A nanobody against a sulfotransferase family protein

The nanobody covers a surface near the C-terminus of a sulfotransferase family protein from Desulforhopalus singaporensis. This surface is mostly loop, bordered by helix, and it mixes hydrophobic side chains, charged groups and exposed backbone. All structures and outcomes here are predictions from a structural model, plausible but never checked by experiment.

Target sequence: MVADRTNLFGYDRTHNVYLQHASAALTRELAGKKVFRDYYTFTIVRNPFTRLVSVYYYGFERHQKQYGSFENYILALPEILQNKSLFKGSHHIPQTYYTHIEGCPACDHIAYFEDLPKSLDPVRQRLHIDAPLKKLNTVYNPLRPDKPPEKIYSQAMIDTVNHVFQDDFKLLGYSQNPKRVAPLFEYIPSSSLRA

Starting nanobody: QVQLQESGGGLVQAGGSLRLSCAASGSIDSFDLMGWYRQAPGKQREFVAISQGVLTRYAGSVKGRFTISRDNAKNTVYLQMNSLEPEDTAVYYCNVEKNVNEYWGQGTQVTVSA

In silico complex, binder last:
Amino acid sequence: MVADRTNLFGYDRTHNVYLQHASAALTRELAGKKVFRDYYTFTIVRNPFTRLVSVYYYGFERHQKQYGSFENYILALPEILQNKSLFKGSHHIPQTYYTHIEGCPACDHIAYFEDLPKSLDPVRQRLHIDAPLKKLNTVYNPLRPDKPPEKIYSQAMIDTVNHVFQDDFKLLGYSQNPKRVAPLFEYIPSSSLRA
Amino acid sequence: QVQLQESGGGLVQAGGSLRLSCAASGSIDSFDLMGWYRQAPGKQREFVAISQGVLTRYAGSVKGRFTISRDNAKNTVYLQMNSLEPEDTAVYYCNVEKNVNEYWGQGTQVTVSA
Repeated sequence: MVADRTNLFGYDRTHNVYLQHASAALTRELAGKKVFRDYYTFTIVRNPFTRLVSVYYYGFERHQKQYGSFENYILALPEILQNKSLFKGSHHIPQTYYTHIEGCPACDHIAYFEDLPKSLDPVRQRLHIDAPLKKLNTVYNPLRPDKPPEKIYSQAMIDTVNHVFQDDFKLLGYSQNPKRVAPLFEYIPSSSLRA
Repeated sequence: QVQLQESGGGLVQAGGSLRLSCAASGSIDSFDLMGWYRQAPGKQREFVAISQGVLTRYAGSVKGRFTISRDNAKNTVYLQMNSLEPEDTAVYYCNVEKNVNEYWGQGTQVTVSA
């Protein structure tokens, strides 16, 4: 059951993408329909407003140099995302590129970051994992704003995120109001696309 | 900017059915968050059902009896209420969230007699 490493990791020259960052559609194409359907797949999604803060400040020095302030980064996203090479795998693109194909869920389970560890319970049960979740990859940046998204985002930034990431809000069940960070729905229904 | 008008309320016997409608006087797309809330006399307004795209969520007290749906061509959201109980007696309000703005209707009375 171990997939070929060149199919799951490394660079695919035909599509100019690193496989570990491939979209759901590209993964299905490269792995084949049978493998994609037969493997148990899951992912974790996050509120788009809090996610973009995390993305920008994770590589703060690089992102500040490349895009300027966080506000400049957000307001430039429509132009940044015209670069189609980012859609082969990137932290800057909508999450639905990794979770959905043509508006339908492409994963067996989509867990909400805001409801961890509970939102992973179905995955742990399916995979027979009894160990508690450990908090890993806790990268602190002291320059990251310590305030809620409604205090970080100007109205122009909110409008930009709501437009650019509309599918993240609507297909993953998040509110377009930055005051309401928690998911609006209990789960995202499974899709027959995996059949 | 969006105005909402509920209709379809009335008096019904326990075990009966009603269908509430909420007509919007503005542009509503299928991914706008739409919902129903209710307020009984002397009680706080409570959540009933919400819909966004293909996603739905119901209050535990109405799950299995009520169904939220929408007709985007008519800019209308519906609440089909089956197996009504006297405890469902309330004023029912339509709610829409579009971007950061929230809109409410005036409400429609539902009364369920024993």

Mutations always belong to the binder, and residues numbered above 150 always belong to the target. In the starting CDR1, D29 forms a salt bridge with K170, F31 rests against K170 and L171, and L33 touches L184. In CDR2, I50, Q52, L55 and R57 gather around F185. From CDR3, E97 reaches S175 and R180. Each mutant is built on the running best, initially this starting design.

D29Y+L55Y is strongly disfavored by the calculation. It removes the charge that pairs with K170 and puts a larger ring where leucine lies against F185 and P189. The mutant cannot be placed reliably on the target, and the effects of the two mutations cannot be separated.

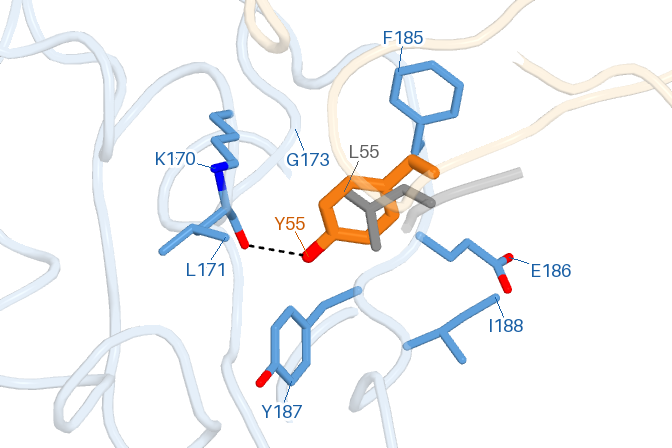
L55Y near target K170, L171, F185 and Y187, with the old side chain gray, the new one orange and target residues blue. Throughout, dashed lines are the polar contacts of just the one model drawn; some don't hold up in repeat predictions, and the text doesn't count them.

Q52Y+E97T is also strongly disfavored. Q52 hydrogen bonds to the backbone of F169 and Y174, while E97 hydrogen bonds to S175 and forms a salt bridge with R180. Bulky tyrosine and short, neutral threonine are probably poor substitutes, though no dependable complex emerges to show this.

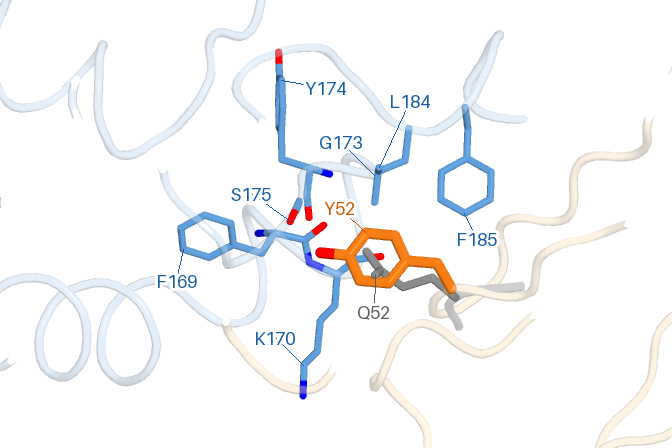
Q52Y laid onto the earlier design's pose, near target F169, Y174 and F185.

The calculation strongly disfavors E97L alone. Leucine can neither hydrogen bond to S175 through its side chain nor balance the charge of R180. The binding mode becomes uncertain, which suggests that the glutamate helps anchor the nanobody.

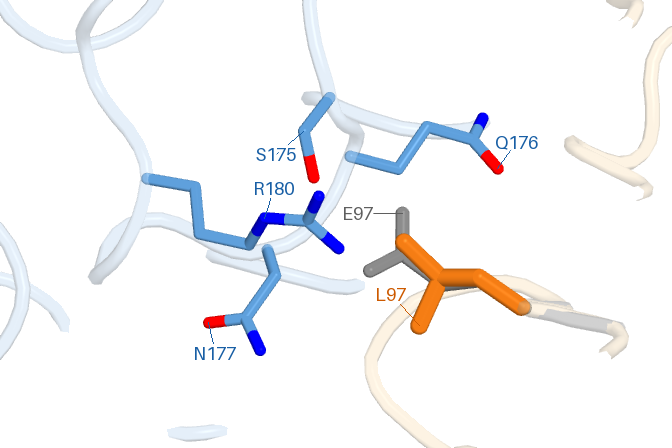
E97L laid onto the earlier design's pose, beside target S175 and R180.

R57H is disfavored by a wide margin. The arginine lies along F185 and E186 and hydrogen bonds to the backbone of L184. Histidine is shorter and usually neutral, so it may fail to reach that backbone, although its placement is too uncertain to tell.

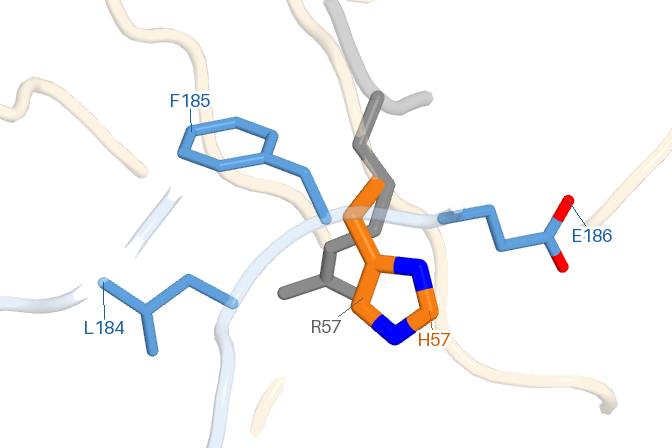
R57H with target L184, F185 and E186.

With L55I, the design is again strongly disfavored. Leucine contacts F185 and P189, whereas its isomer yields no trustworthy arrangement. Branching closer to the backbone may disturb the fit, but the contacts do not explain so large an effect.

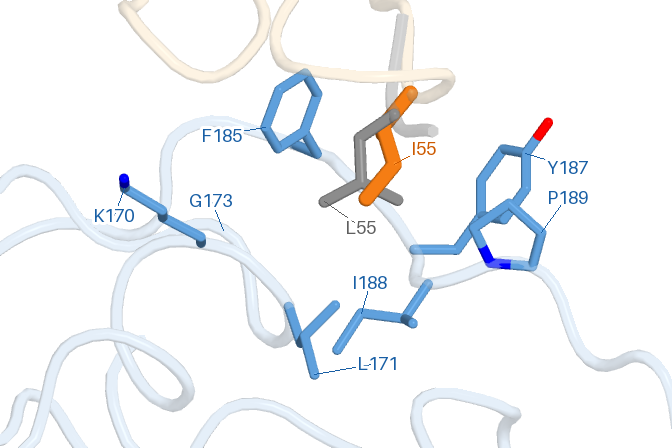
L55I near target F185, Y187, I188 and P189.

Q52R is favored by the calculation and becomes the running best. Arginine keeps the hydrogen bonds to the F169 and Y174 backbone and the packing against K170 and F185, while binder L33 gains contact with F185. Since the partners of position 52 are unchanged, the benefit may come from a longer, charged donor meeting the same carbonyls more comfortably.

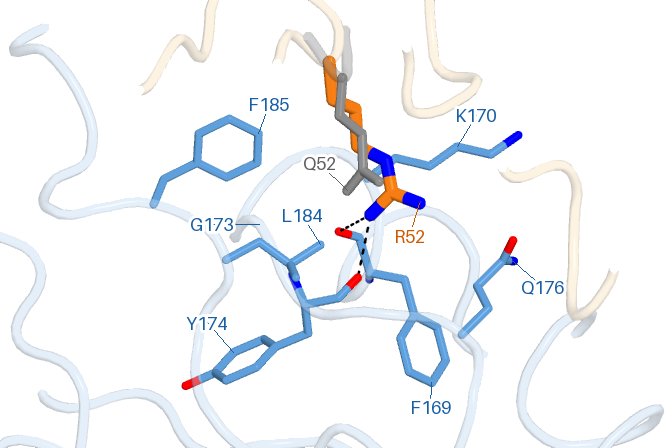
Q52R among target F169, K170, Y174 and F185.

On this background, L55W is disfavored. Leucine now touches F185, I188 and P189, and tryptophan keeps only F185 and P189. Elsewhere, F31 loses L171, L33 loses F185, and R52 no longer rests on K170. The large indole seems to shift neighboring parts of the interface.

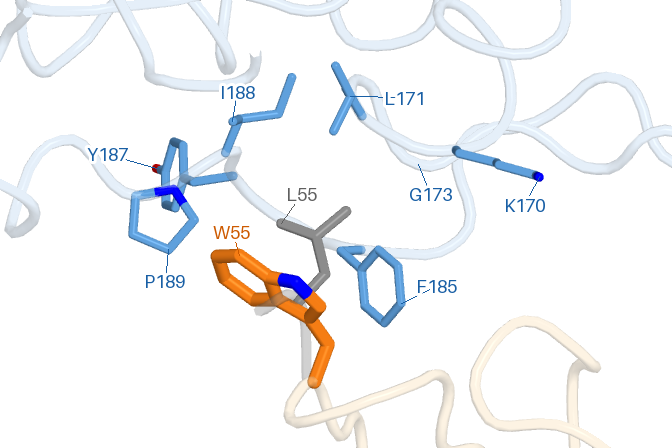
L55W near target F185, I188 and P189.

The calculation also disfavors L55Y. Tyrosine preserves the leucine's contacts, and R52 gains a hydrogen bond to the K170 backbone. However, F31 parts from L171, L33 parts from F185, and the backbone of binder N99 loses its hydrogen bond to Q176. A substitution can look harmless locally and still carry a cost in other loops.

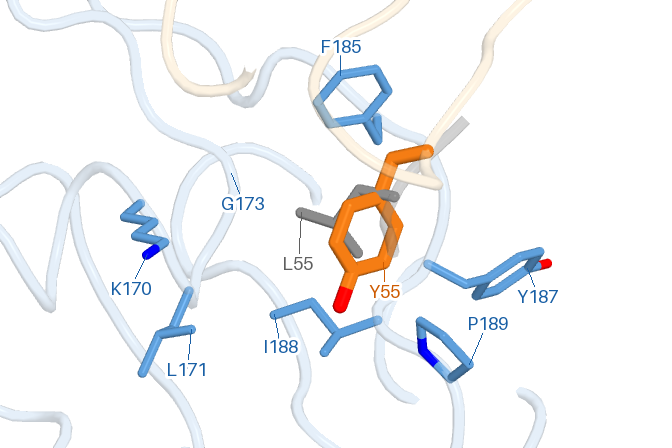
L55Y beside target F185, Y187, I188 and P189.

T56F+E97Y is heavily disfavored. T56 only grazes F185, whereas E97 holds S175 and R180, and the mutant settles into no reliable position. Losing the glutamate is a plausible cause, given E97L, but the new phenylalanine may contribute.

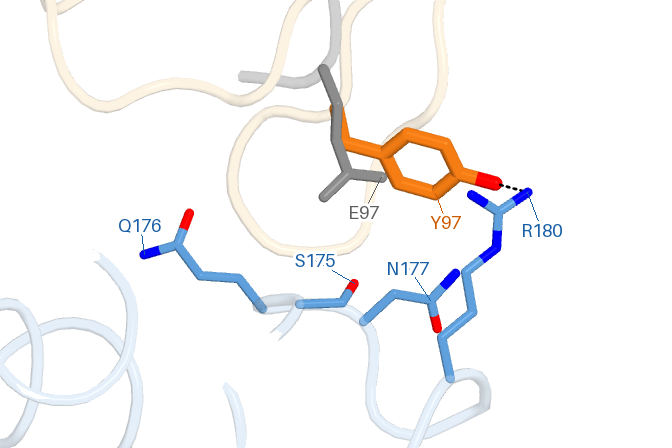
E97Y with target S175, Q176, N177 and R180.

L55R is favored, and it joins Q52R in the running best. Arginine still lies against F185 but trades contact with I188 and P189 for hydrogen bonds to the backbone of L171 and Y187. Framework Y37 gains a hydrogen bond to R180, R57 gains contact with E186, and E97 with N177. The packing of F31 on L171, L33 on F185 and R52 on K170 is lost, just as with tryptophan. Here the new bonds probably compensate, as a flexible chain tipped with donors can reach backbone that the other side chains tried do not bond to.

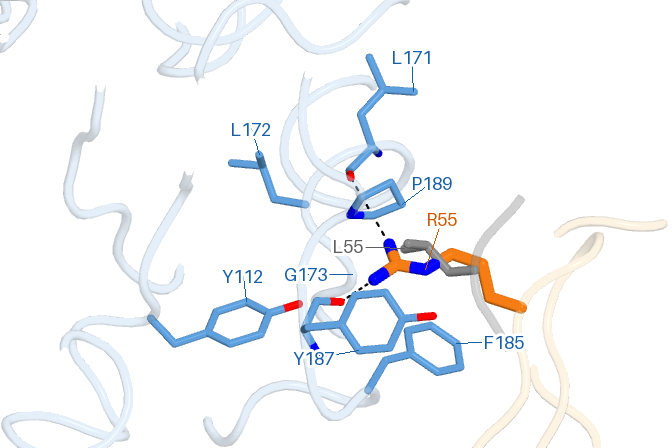
L55R among target L171, F185, Y187 and P189.

D29E is neutral in the calculation and is not kept. Although D29 pairs with K170 in the starting design, it has no persistent target contact by now, and the longer glutamate finds none either.

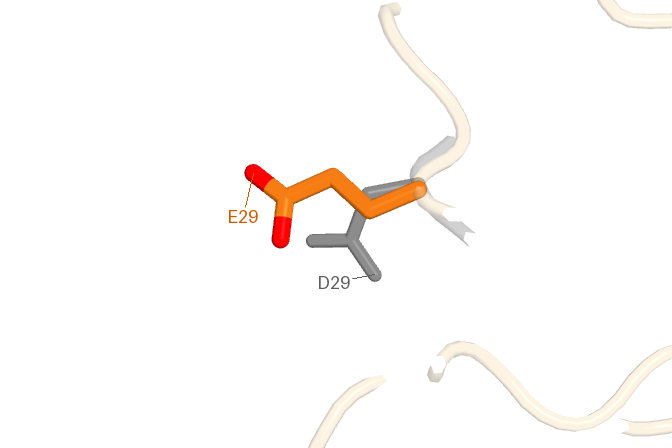
D29E, with no target residue close enough to be drawn.

The calculation favors L33I+N99G, and both mutations carry forward. Isoleucine keeps L184 and adds contact with S175. Glycine gives up the asparagine's hydrogen bond to N162 and merely brushes Q176 and N177. R52 gains a hydrogen bond to the K170 backbone and contact with L184, while I50 loses F185, E97 loses N177, and binder E102 loses its salt bridge with R180. A closer fit around positions 33 and 52 may outweigh these losses, but neither mutation can be credited alone.

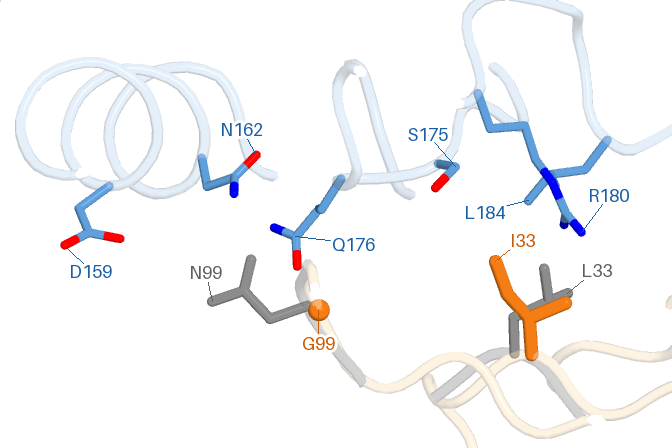
L33I+N99G with target N162, S175, Q176, R180 and L184.

I33F is strongly disfavored. Isoleucine fits against S175 and L184, while phenylalanine leaves the complex poorly defined. This space apparently accepts leucine or isoleucine but is too tight for an aromatic ring.

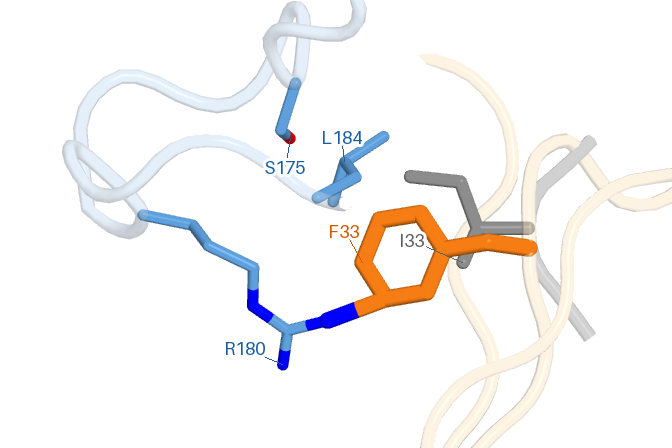
I33F beside target S175, R180 and L184.

The reversion R52Q is disfavored by a large margin. Arginine hydrogen bonds to the backbone of F169, K170 and Y174 and touches L184, whereas glutamine now only rests on F185. I50 regains F185, and R57 loses E186. Glutamine does bond to this backbone in the starting design, so the intervening mutations may have made arginine's reach more important.

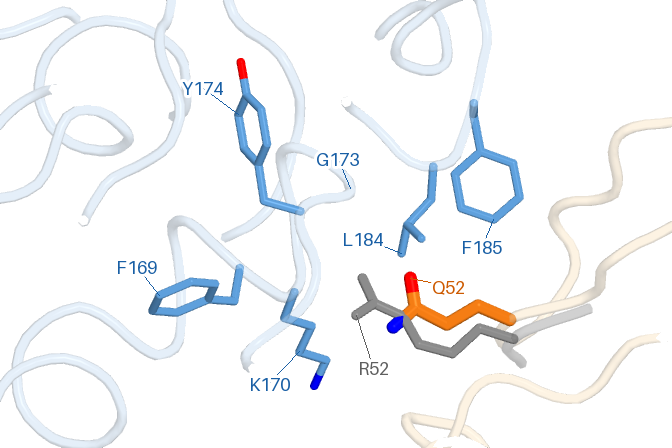
R52Q near target F169, K170, Y174 and F185.

D29E, repeated on the current running best, again makes little difference to the calculation, and aspartate stays. Neither acid holds a steady contact with the target. R57 loses its packing against L184, with no evident cost.

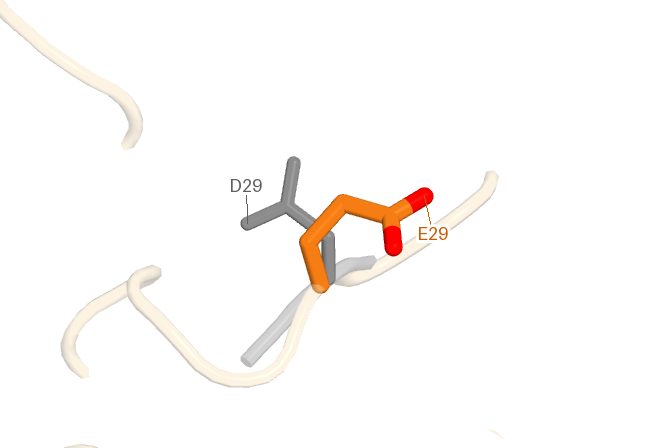
D29E, with no target residue within drawing range.

R57V is strongly disfavored by the calculation. Valine retains contact with F185 but loses L184 and E186, including the hydrogen bond to the L184 backbone. R52 also loses its bond to the K170 backbone. Together with R57H, this suggests that position 57 needs both length and a hydrogen bond donor.

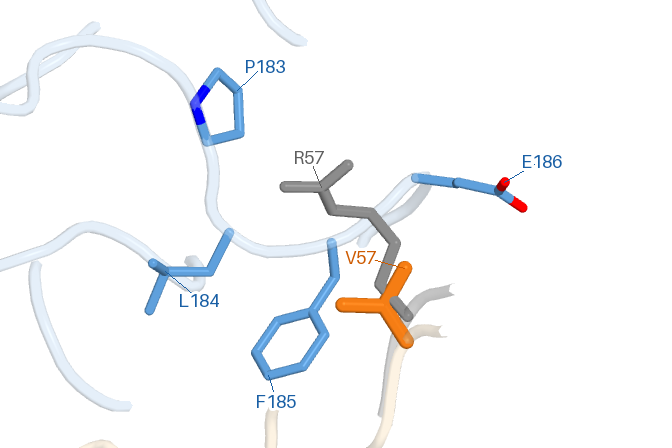
R57V with target P183, L184, F185 and E186.

The best design overall is L33I+Q52R+L55R+N99G. The calculation strongly favors it over the start, although confidence in its predicted interface is only moderate.

Final nanobody: QVQLQESGGGLVQAGGSLRLSCAASGSIDSFDIMGWYRQAPGKQREFVAISRGVRTRYAGSVKGRFTISRDNAKNTVYLQMNSLEPEDTAVYYCNVEKGVNEYWGQGTQVTVSA

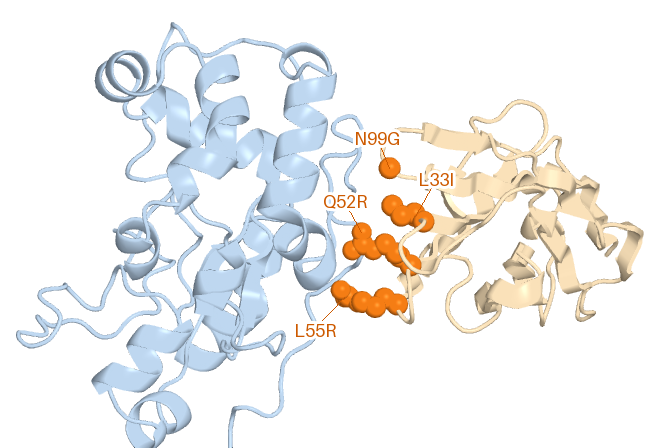
The whole final complex, with the target pale blue, the binder pale orange and side chains that differ from the start as orange spheres.

Against this target, the predictions favor long hydrogen bond donors that reach exposed backbone while lying across L184 and F185. Arginines in CDR2 do this: binder R52 bonds to F169, K170 and Y174, R55 to Y187, and R57 to L184. They also favor glutamate at binder position 97, facing S175 and R180, and a medium-sized aliphatic residue at 33, against L184. Binder F31 and I50 add packing, while framework Y37 bonds to R180 and framework K63 pairs with E186.

Either acid serves at binder position 29, and glycine at 99 is supported only in combination with I33. The predictions argue against aromatic rings at 33 or 55, isoleucine at 55, shorter replacements for the arginines at 52 and 57, and uncharged residues at 97.